Q: The target is a putative NAD(P)H nitroreductase from Acetobacteraceae, possibly just one domain of it: MMNTLDALLSRASASVLQDPAPEGEALRQILETGLRAPDHGHLRPWQFILIRGEARARWAEAVVAATLARDPETPPGLLQKRRTRINGVPLIVALGVRVKAGKIPEVEQLLSAGAAAMNMLNAAHALGFGGIWVTGANAYDPALVTALGLAPEDRLAGFLYLGTPAEPRPTPRRPALDEHLSEWTGVPAPA

The starting design is a 63-residue minibinder: MPVFNPALYYGDPELAHDTLLWRLEKARRRGDEEAVRELEELIREFEEQYGSEYRKQYERYFR

Structure prediction before any mutation:
């Protein structure tokens, strides 16, 4: 196992994944790190929904149906690429958000789901797996929200694709920190 | 409203690129010049980041 800072600084998204998926103890650990996400109001809004094995074929057809409903002219070739992609993902985790009404804004509940996703990606990496967090039209489609057993007011923060990276992962290049950092001093700096 | 860039949110570069190219084709067919400009910009940004290899594959696959 690599230490925490090494894992956080070396993780890169891996979109080409093969078996094995995280399973058993490893999967449990990955999911449990998601539960450590900061959560304003202790709402526990996360709903991790596993899609794996033969269920991926049924999920692929739900995605194809939703894609056609949004865009009836979608070429059959693009639909087939989506089926092939979904069926090739070793483990899909839908990131459900059971939105709680009340004083805690919905955006903070979504941010908590994002923190959970980041924890799970780092844990997968630390355990020798890899993955990628995807969103897109499927994360915003009410038919897919309902298909996953979520309520109409609930949200998806997207999907984690997890598995064993098919290729070695190079050390990621990082943006320059000073381009994304400033210090507020209470007054505008002199020109 | 912030500009939504679906290529940045798909997480699958080939499928994201295919989607952008399909949307561009549809926008051109319907004469939607604003959509064409927006999609051409998104595709340019995508190809600056990921290269243009996916476009070649898309063009062969669909014509």

Where do they meet?

A: The target offers a basic helical face, with Lys81, Arg82 and Arg85 near Leu78. Binder Asp12, Glu14 and Asp18 form salt bridges there. Binder Trp22 lies against target Glu73, Thr74, Pro75 and Leu78, while binder Tyr9 hydrogen-bonds to the loop at target Thr135 and Gly136. All structures and binding changes here are computed predictions, not observations.

Q: With the starting design as the reference, what does Pro13Ser do?

A: It is predicted to be neutral. Neither proline nor serine at this spot in the binder's second helix keeps a steady contact with the target, and the reference stays.

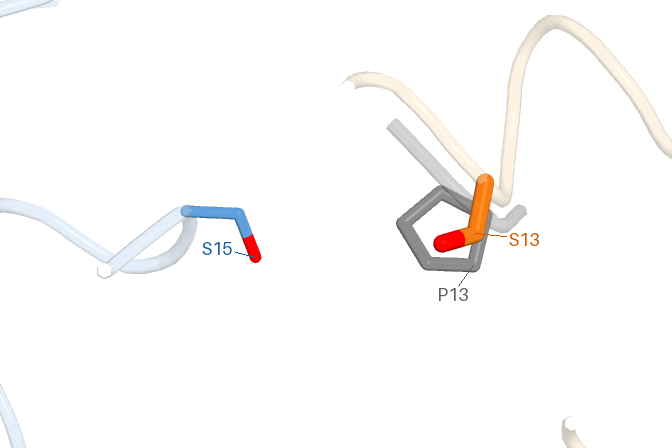
Pro13Ser near target Ser15, with the old side chain gray, the new one orange and target residues blue. The close-ups each come from a single predicted structure, whose polar contacts are dashed; the text counts only contacts that most of the models share.

Q: What about Asp18Phe, further along that helix?

A: This edit is also predicted to be neutral and is not kept. Aspartate rests against target Leu78 and Lys81 and forms a salt bridge with the lysine, whereas phenylalanine only lies against Lys81. The binder shifts, and its Arg29 pairs with target Glu73, which may offset the loss.

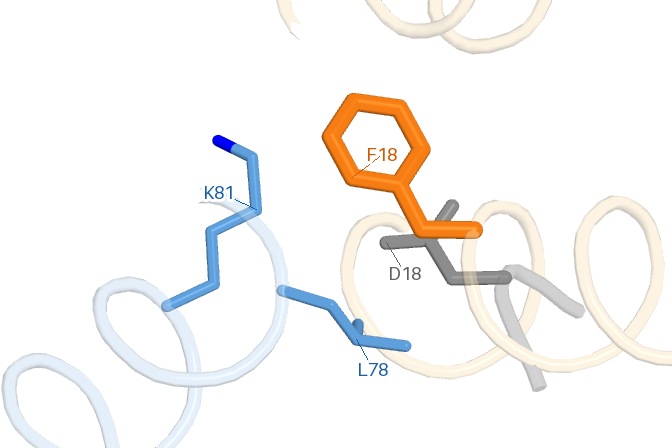
Asp18Phe with target Leu78 and Lys81.

Q: How does a mutant combining Glu14Tyr, Trp22Gln and Lys26Arg fare?

A: The combination is predicted to be deleterious. In the reference, Glu14 pairs with target Lys81, Lys26 pairs with target Asp71, and Trp22 hydrogen-bonds to Asp71 while covering the patch around Pro75. The mutant cannot be placed reliably on the target, so its contacts are unknown. Losing the broad indole ring could matter, but no single edit can be blamed.

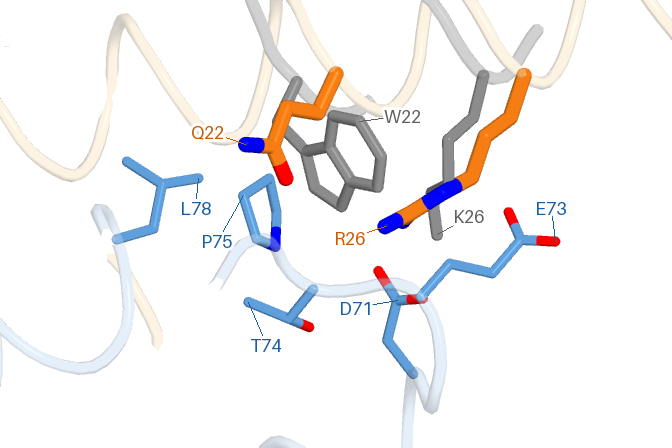
Trp22Gln and Lys26Arg laid onto the earlier design's pose, with target Asp71, Glu73, Thr74, Pro75 and Leu78.

Q: And Leu15Glu, in the same helix?

A: It is predicted to be strongly beneficial, and this mutant becomes the reference. Leucine simply leans on target Arg82. Glutamate keeps that contact and adds a salt bridge to Arg82 and a hydrogen bond to target Asn138. Binder Tyr10 also gains a backbone hydrogen bond with target Thr135. A long acidic side chain probably suits this spot because it can both lie along the arginine and answer its charge.

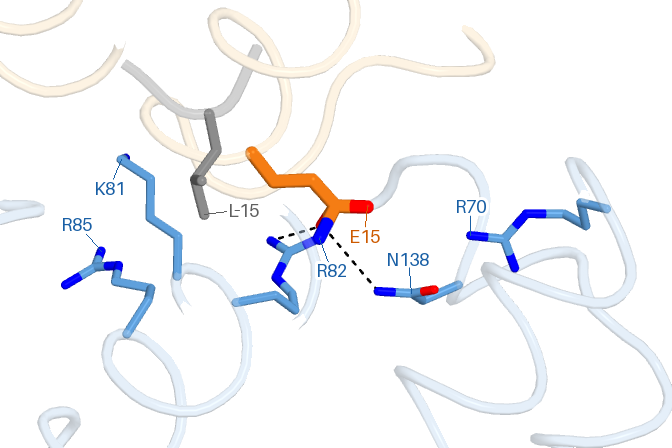
Leu15Glu among target Arg70, Lys81, Arg82, Arg85 and Asn138.

Q: What happens with Glu14Arg next door?

A: The edit is predicted to be deleterious. In the current reference, Glu14 forms salt bridges with target Lys81 and Arg85. Arginine finds a hydrogen bond to the backbone of target Ser15, but it gives up those bridges and brings positive charge close to Arg85. Repulsion in place of attraction is the likely cost, and Glu14 stays.

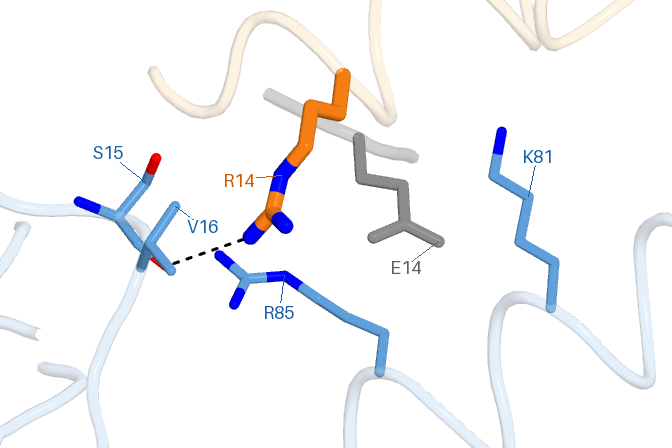
Glu14Arg with target Ser15, Val16, Lys81 and Arg85.

Q: Does Ala16Tyr, also in the second helix, change anything?

A: It is predicted to be beneficial and is carried forward. Neither residue touches the target steadily, and binder Asp12 and Pro13 even lose some packing, so the contacts do not explain the gain.

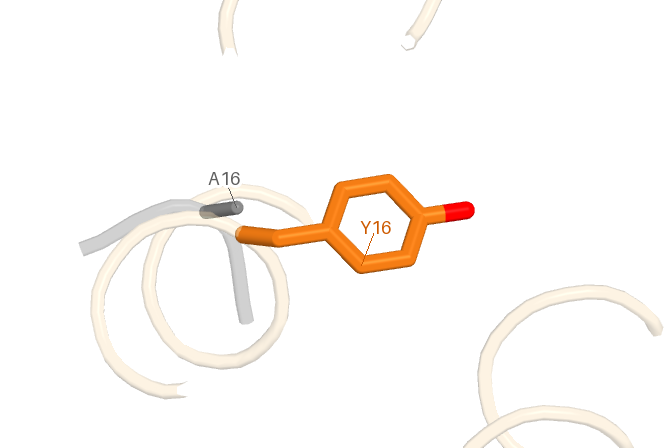
Ala16Tyr, with no target residue close enough to draw.

Q: What does Asp12Asn do in the loop before that helix?

A: This mutant is predicted to be strongly deleterious. Asp12 forms a salt bridge with target Arg85 and sits against target Val134, while asparagine only grazes them. The two side chains are nearly the same size and shape, which suggests that the negative charge is what holds this loop in place.

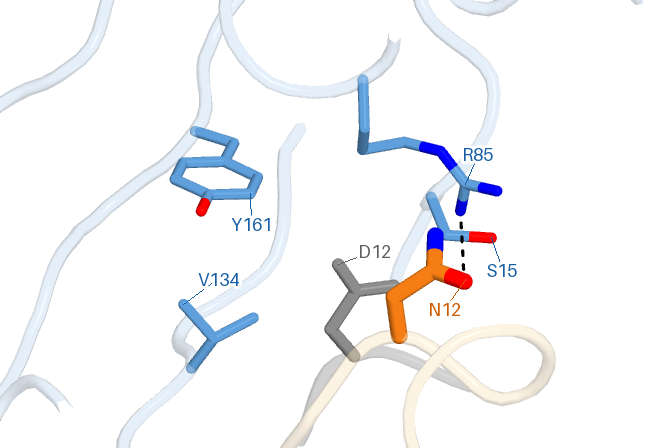
Asp12Asn with target Ser15, Arg85, Val134 and Tyr161.

Q: How about Thr19Ala, Gln49Glu and Phe62Met together?

A: Together they are predicted to be beneficial, and all three enter the reference. Positions 19 and 49 have no lasting target contact before or after. Near the binder's C-terminus, Met62 keeps phenylalanine's hydrophobic contacts with target Pro75 and Leu78 but leaves Gly77. Elsewhere, binder Tyr58 settles on Leu78, and binder Gly11 forms a backbone-to-backbone hydrogen bond with target Thr135. The credit cannot be assigned to any one edit.

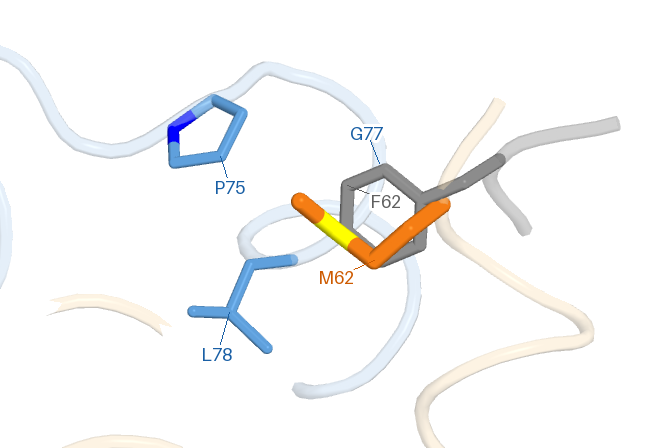
Phe62Met with target Pro75, Gly77 and Leu78.

Q: What about Phe46His, in the third helix?

A: It is predicted to be deleterious, so Phe46 stays. Neither side chain engages the target, and the interface offers no explanation. A more polar ring might weaken the binder's own packing, though that is conjecture.

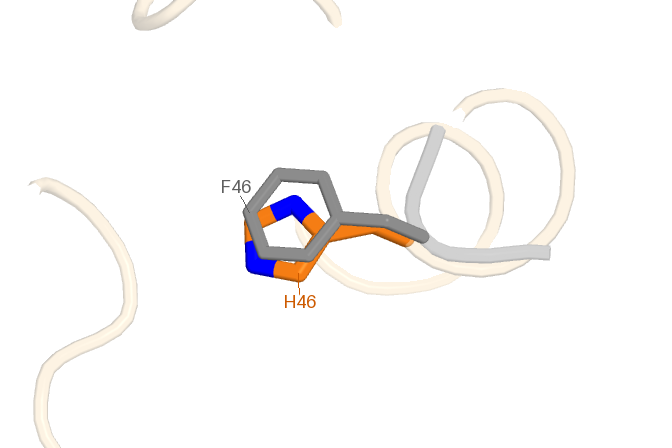
Phe46His, with no target residue near enough to show.

Q: What comes of combining Glu14Gly, Glu15Leu and Lys26His?

A: The set is predicted to be strongly deleterious. Gly14 loses the salt bridges to target Lys81 and Arg85. Glu15, which in this reference pairs with target Arg70 and hydrogen-bonds to the backbone of target Ala137, gives way to a leucine that only rests on Arg82. His26 replaces salt bridges to target Asp71 and Glu73 with a hydrogen bond to Glu73. Binder Asp12 also loses its bridge to Arg85. The broad loss of charge pairing is a plausible cause, though each edit's share is unknown.

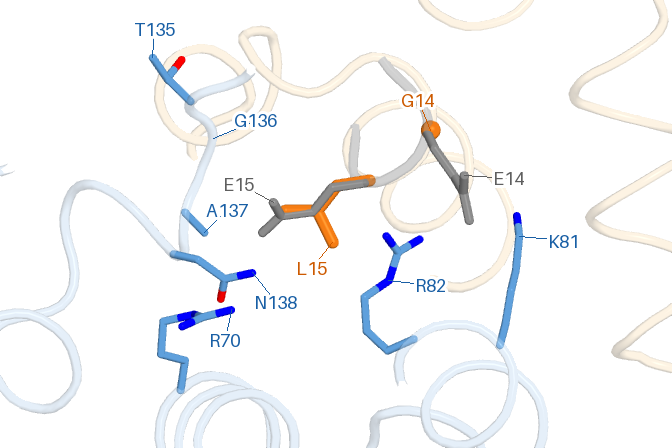
Glu15Leu and Glu14Gly with target Arg70, Lys81, Arg82, Thr135, Gly136, Ala137 and Asn138.

Q: And Arg23Asn, in the second helix?

A: This edit is predicted to be beneficial and joins the reference. Arg23 forms a salt bridge with target Asp71, whereas asparagine makes no steady contact, so the contacts alone do not account for the result. One possibility is that removing a positive charge helps near target Arg70, while binder Lys26 still pairs with Asp71.

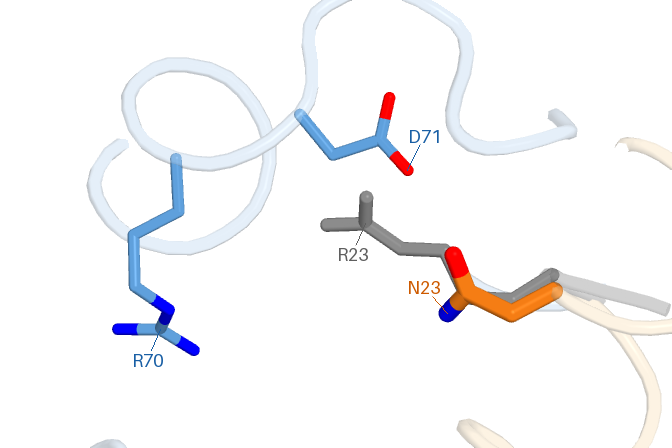
Arg23Asn with target Arg70 and Asp71.

Q: What does Glu15Arg do?

A: It is predicted to be strongly deleterious. Glu15 now only brushes the target around Arg82 and Asn138, but its surroundings remain basic. Arginine hydrogen-bonds to target Thr67 at the price of sitting near Arg70 and Arg82, and binder Asp12 loses its bridge to Arg85. Charge repulsion probably outweighs the new bond.

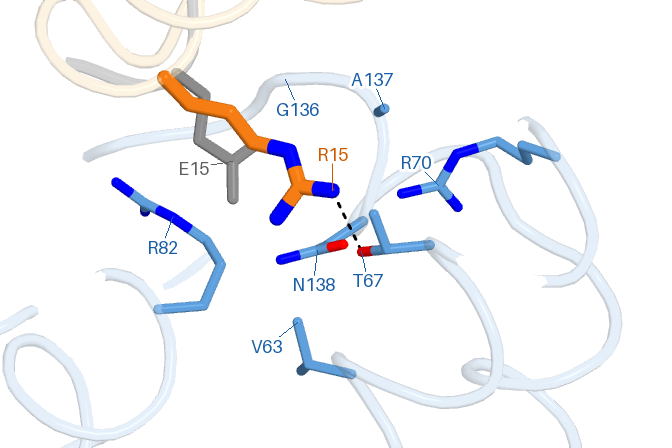
Glu15Arg with target Val63, Thr67, Arg70, Arg82, Gly136, Ala137 and Asn138.

Q: How does Tyr61Trp fare, in the fourth helix?

A: The mutant is predicted to be neutral, and Tyr61 is retained. Both rings lie against target Gln80, Lys81 and Thr84, though tryptophan loses the contact with Gly77. This surface seems to accept a larger ring without rewarding it.

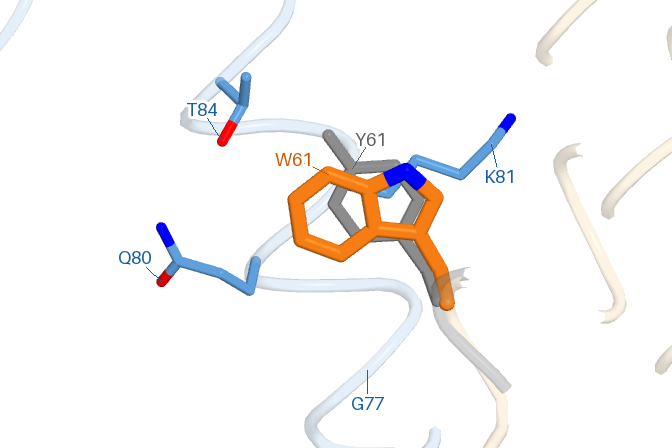
Tyr61Trp with target Gly77, Gln80, Lys81 and Thr84.

Q: What about Glu15Asp?

A: It is predicted to be deleterious. Aspartate makes a salt bridge with target Arg82, which glutamate only skims in this reference. However, binder Asp18 loses its own bridge to Arg82, and the Gly11 backbone bond to target Thr135 disappears. The shorter acid may reach Arg82 only by disturbing its neighbors, so length appears to matter as well as charge.

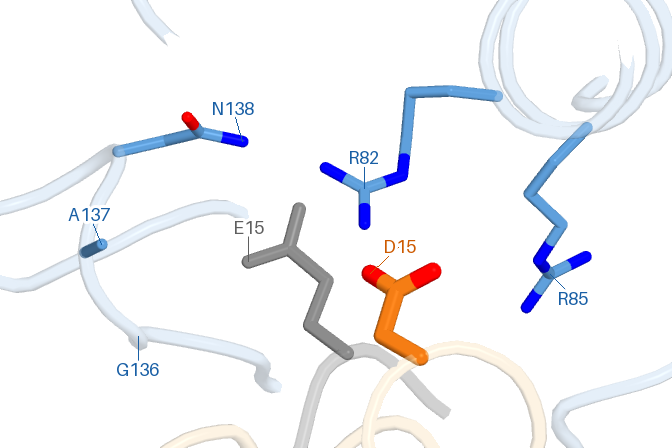
Glu15Asp with target Arg82, Arg85, Gly136, Ala137 and Asn138.

Q: And Gln57Arg, in the fourth helix?

A: That edit is predicted to be deleterious. Both side chains make only glancing contact with target Lys81. Binder Glu15 gains a bridge to target Arg82, but Gly11 loses its bond to target Thr135 and Asp12 leaves target Val134. Extra positive charge near the basic face may be unwelcome, although the direct contacts do not settle it.

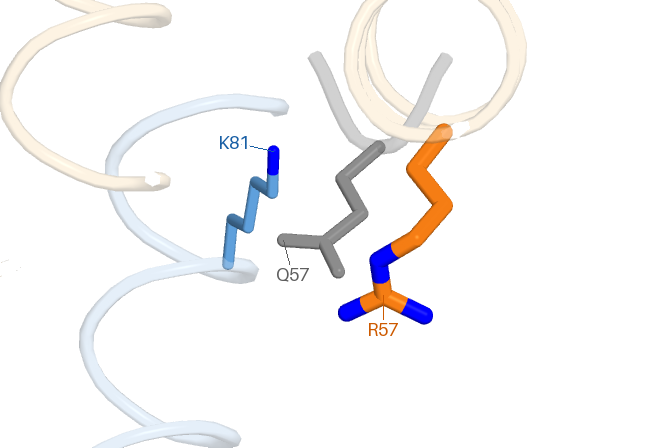
Gln57Arg with target Lys81.

Q: What does Glu14Lys do?

A: It is predicted to be strongly deleterious. Lysine forfeits the salt bridges to target Lys81 and Arg85 and puts a like charge beside Arg85. The binder shifts, and its Leu8, Tyr9 and Gly11 lose contacts with target Tyr140, Ala137 and Thr135, respectively. As with arginine here, reversing the charge is the likely cause.

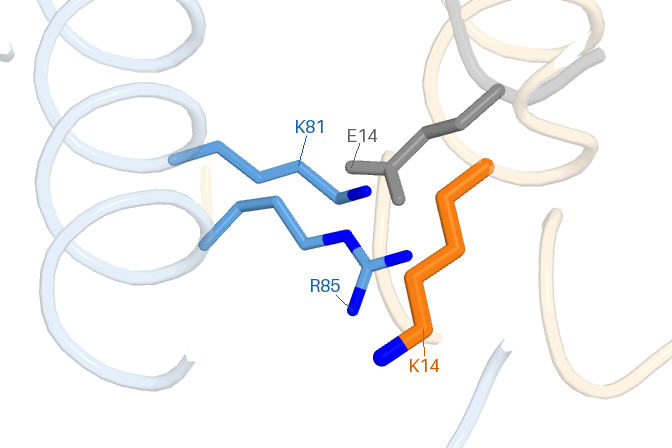
Glu14Lys with target Lys81 and Arg85.

Q: What about Tyr61Phe?

A: The edit is predicted to be neutral, leaving the reference unchanged. Phenylalanine keeps the contacts with target Gln80, Lys81 and Thr84 and drops the one with Gly77. Together with the tryptophan result, this suggests that the hydroxyl is dispensable and that different aromatic rings serve equally well.

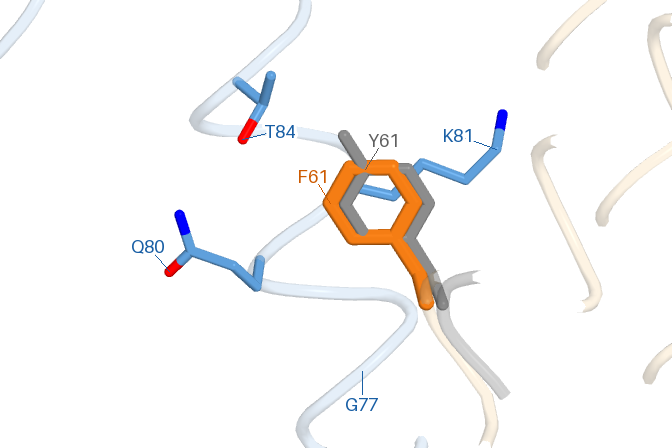
Tyr61Phe with target Gly77, Gln80, Lys81 and Thr84.

Q: Which design comes out best overall?

A: The one carrying Leu15Glu, Ala16Tyr, Thr19Ala, Arg23Asn, Gln49Glu and Phe62Met. It is predicted to bind far better than the starting design, with a confidently modelled interface. Its sequence is: MPVFNPALYYGDPEEYHDALLWNLEKARRRGDEEAVRELEELIREFEEEYGSEYRKQYERYMR

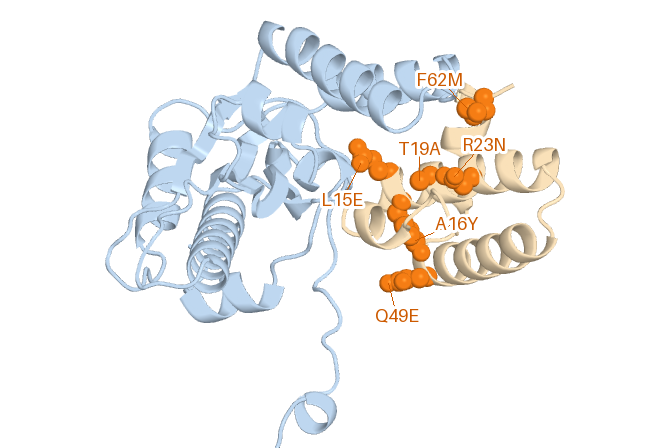
The whole final complex, with the target pale blue, the binder pale orange and side chains that differ from the start as orange spheres.

Q: What does this target want from a binder?

A: The predictions favor acidic side chains facing its basic surface. Binder Asp12 pairs with target Arg85, and Glu14 with Lys81 and Arg85. Position 15 does best with glutamate, ahead of leucine, aspartate or arginine, even though its contacts vary between models. Asp18 pairs with target Lys81 and Arg82, but phenylalanine is tolerated there in the starting design.

Beside those charges, the modelled interface uses binder Trp22, Tyr58 and Met62 to cover the hydrophobic patch at target Pro75 and Leu78, any of the three aromatic rings tried at position 61, and Lys26 opposite target Asp71. The binder's backbone at Leu8 and Gly11 hydrogen-bonds to target Ala137 and Thr135. The predictions also favor Tyr16, Asn23 and Phe46, for reasons the contacts leave open. They disfavor removing the charge at position 12 and placing positive charge at 14, 15 or 57.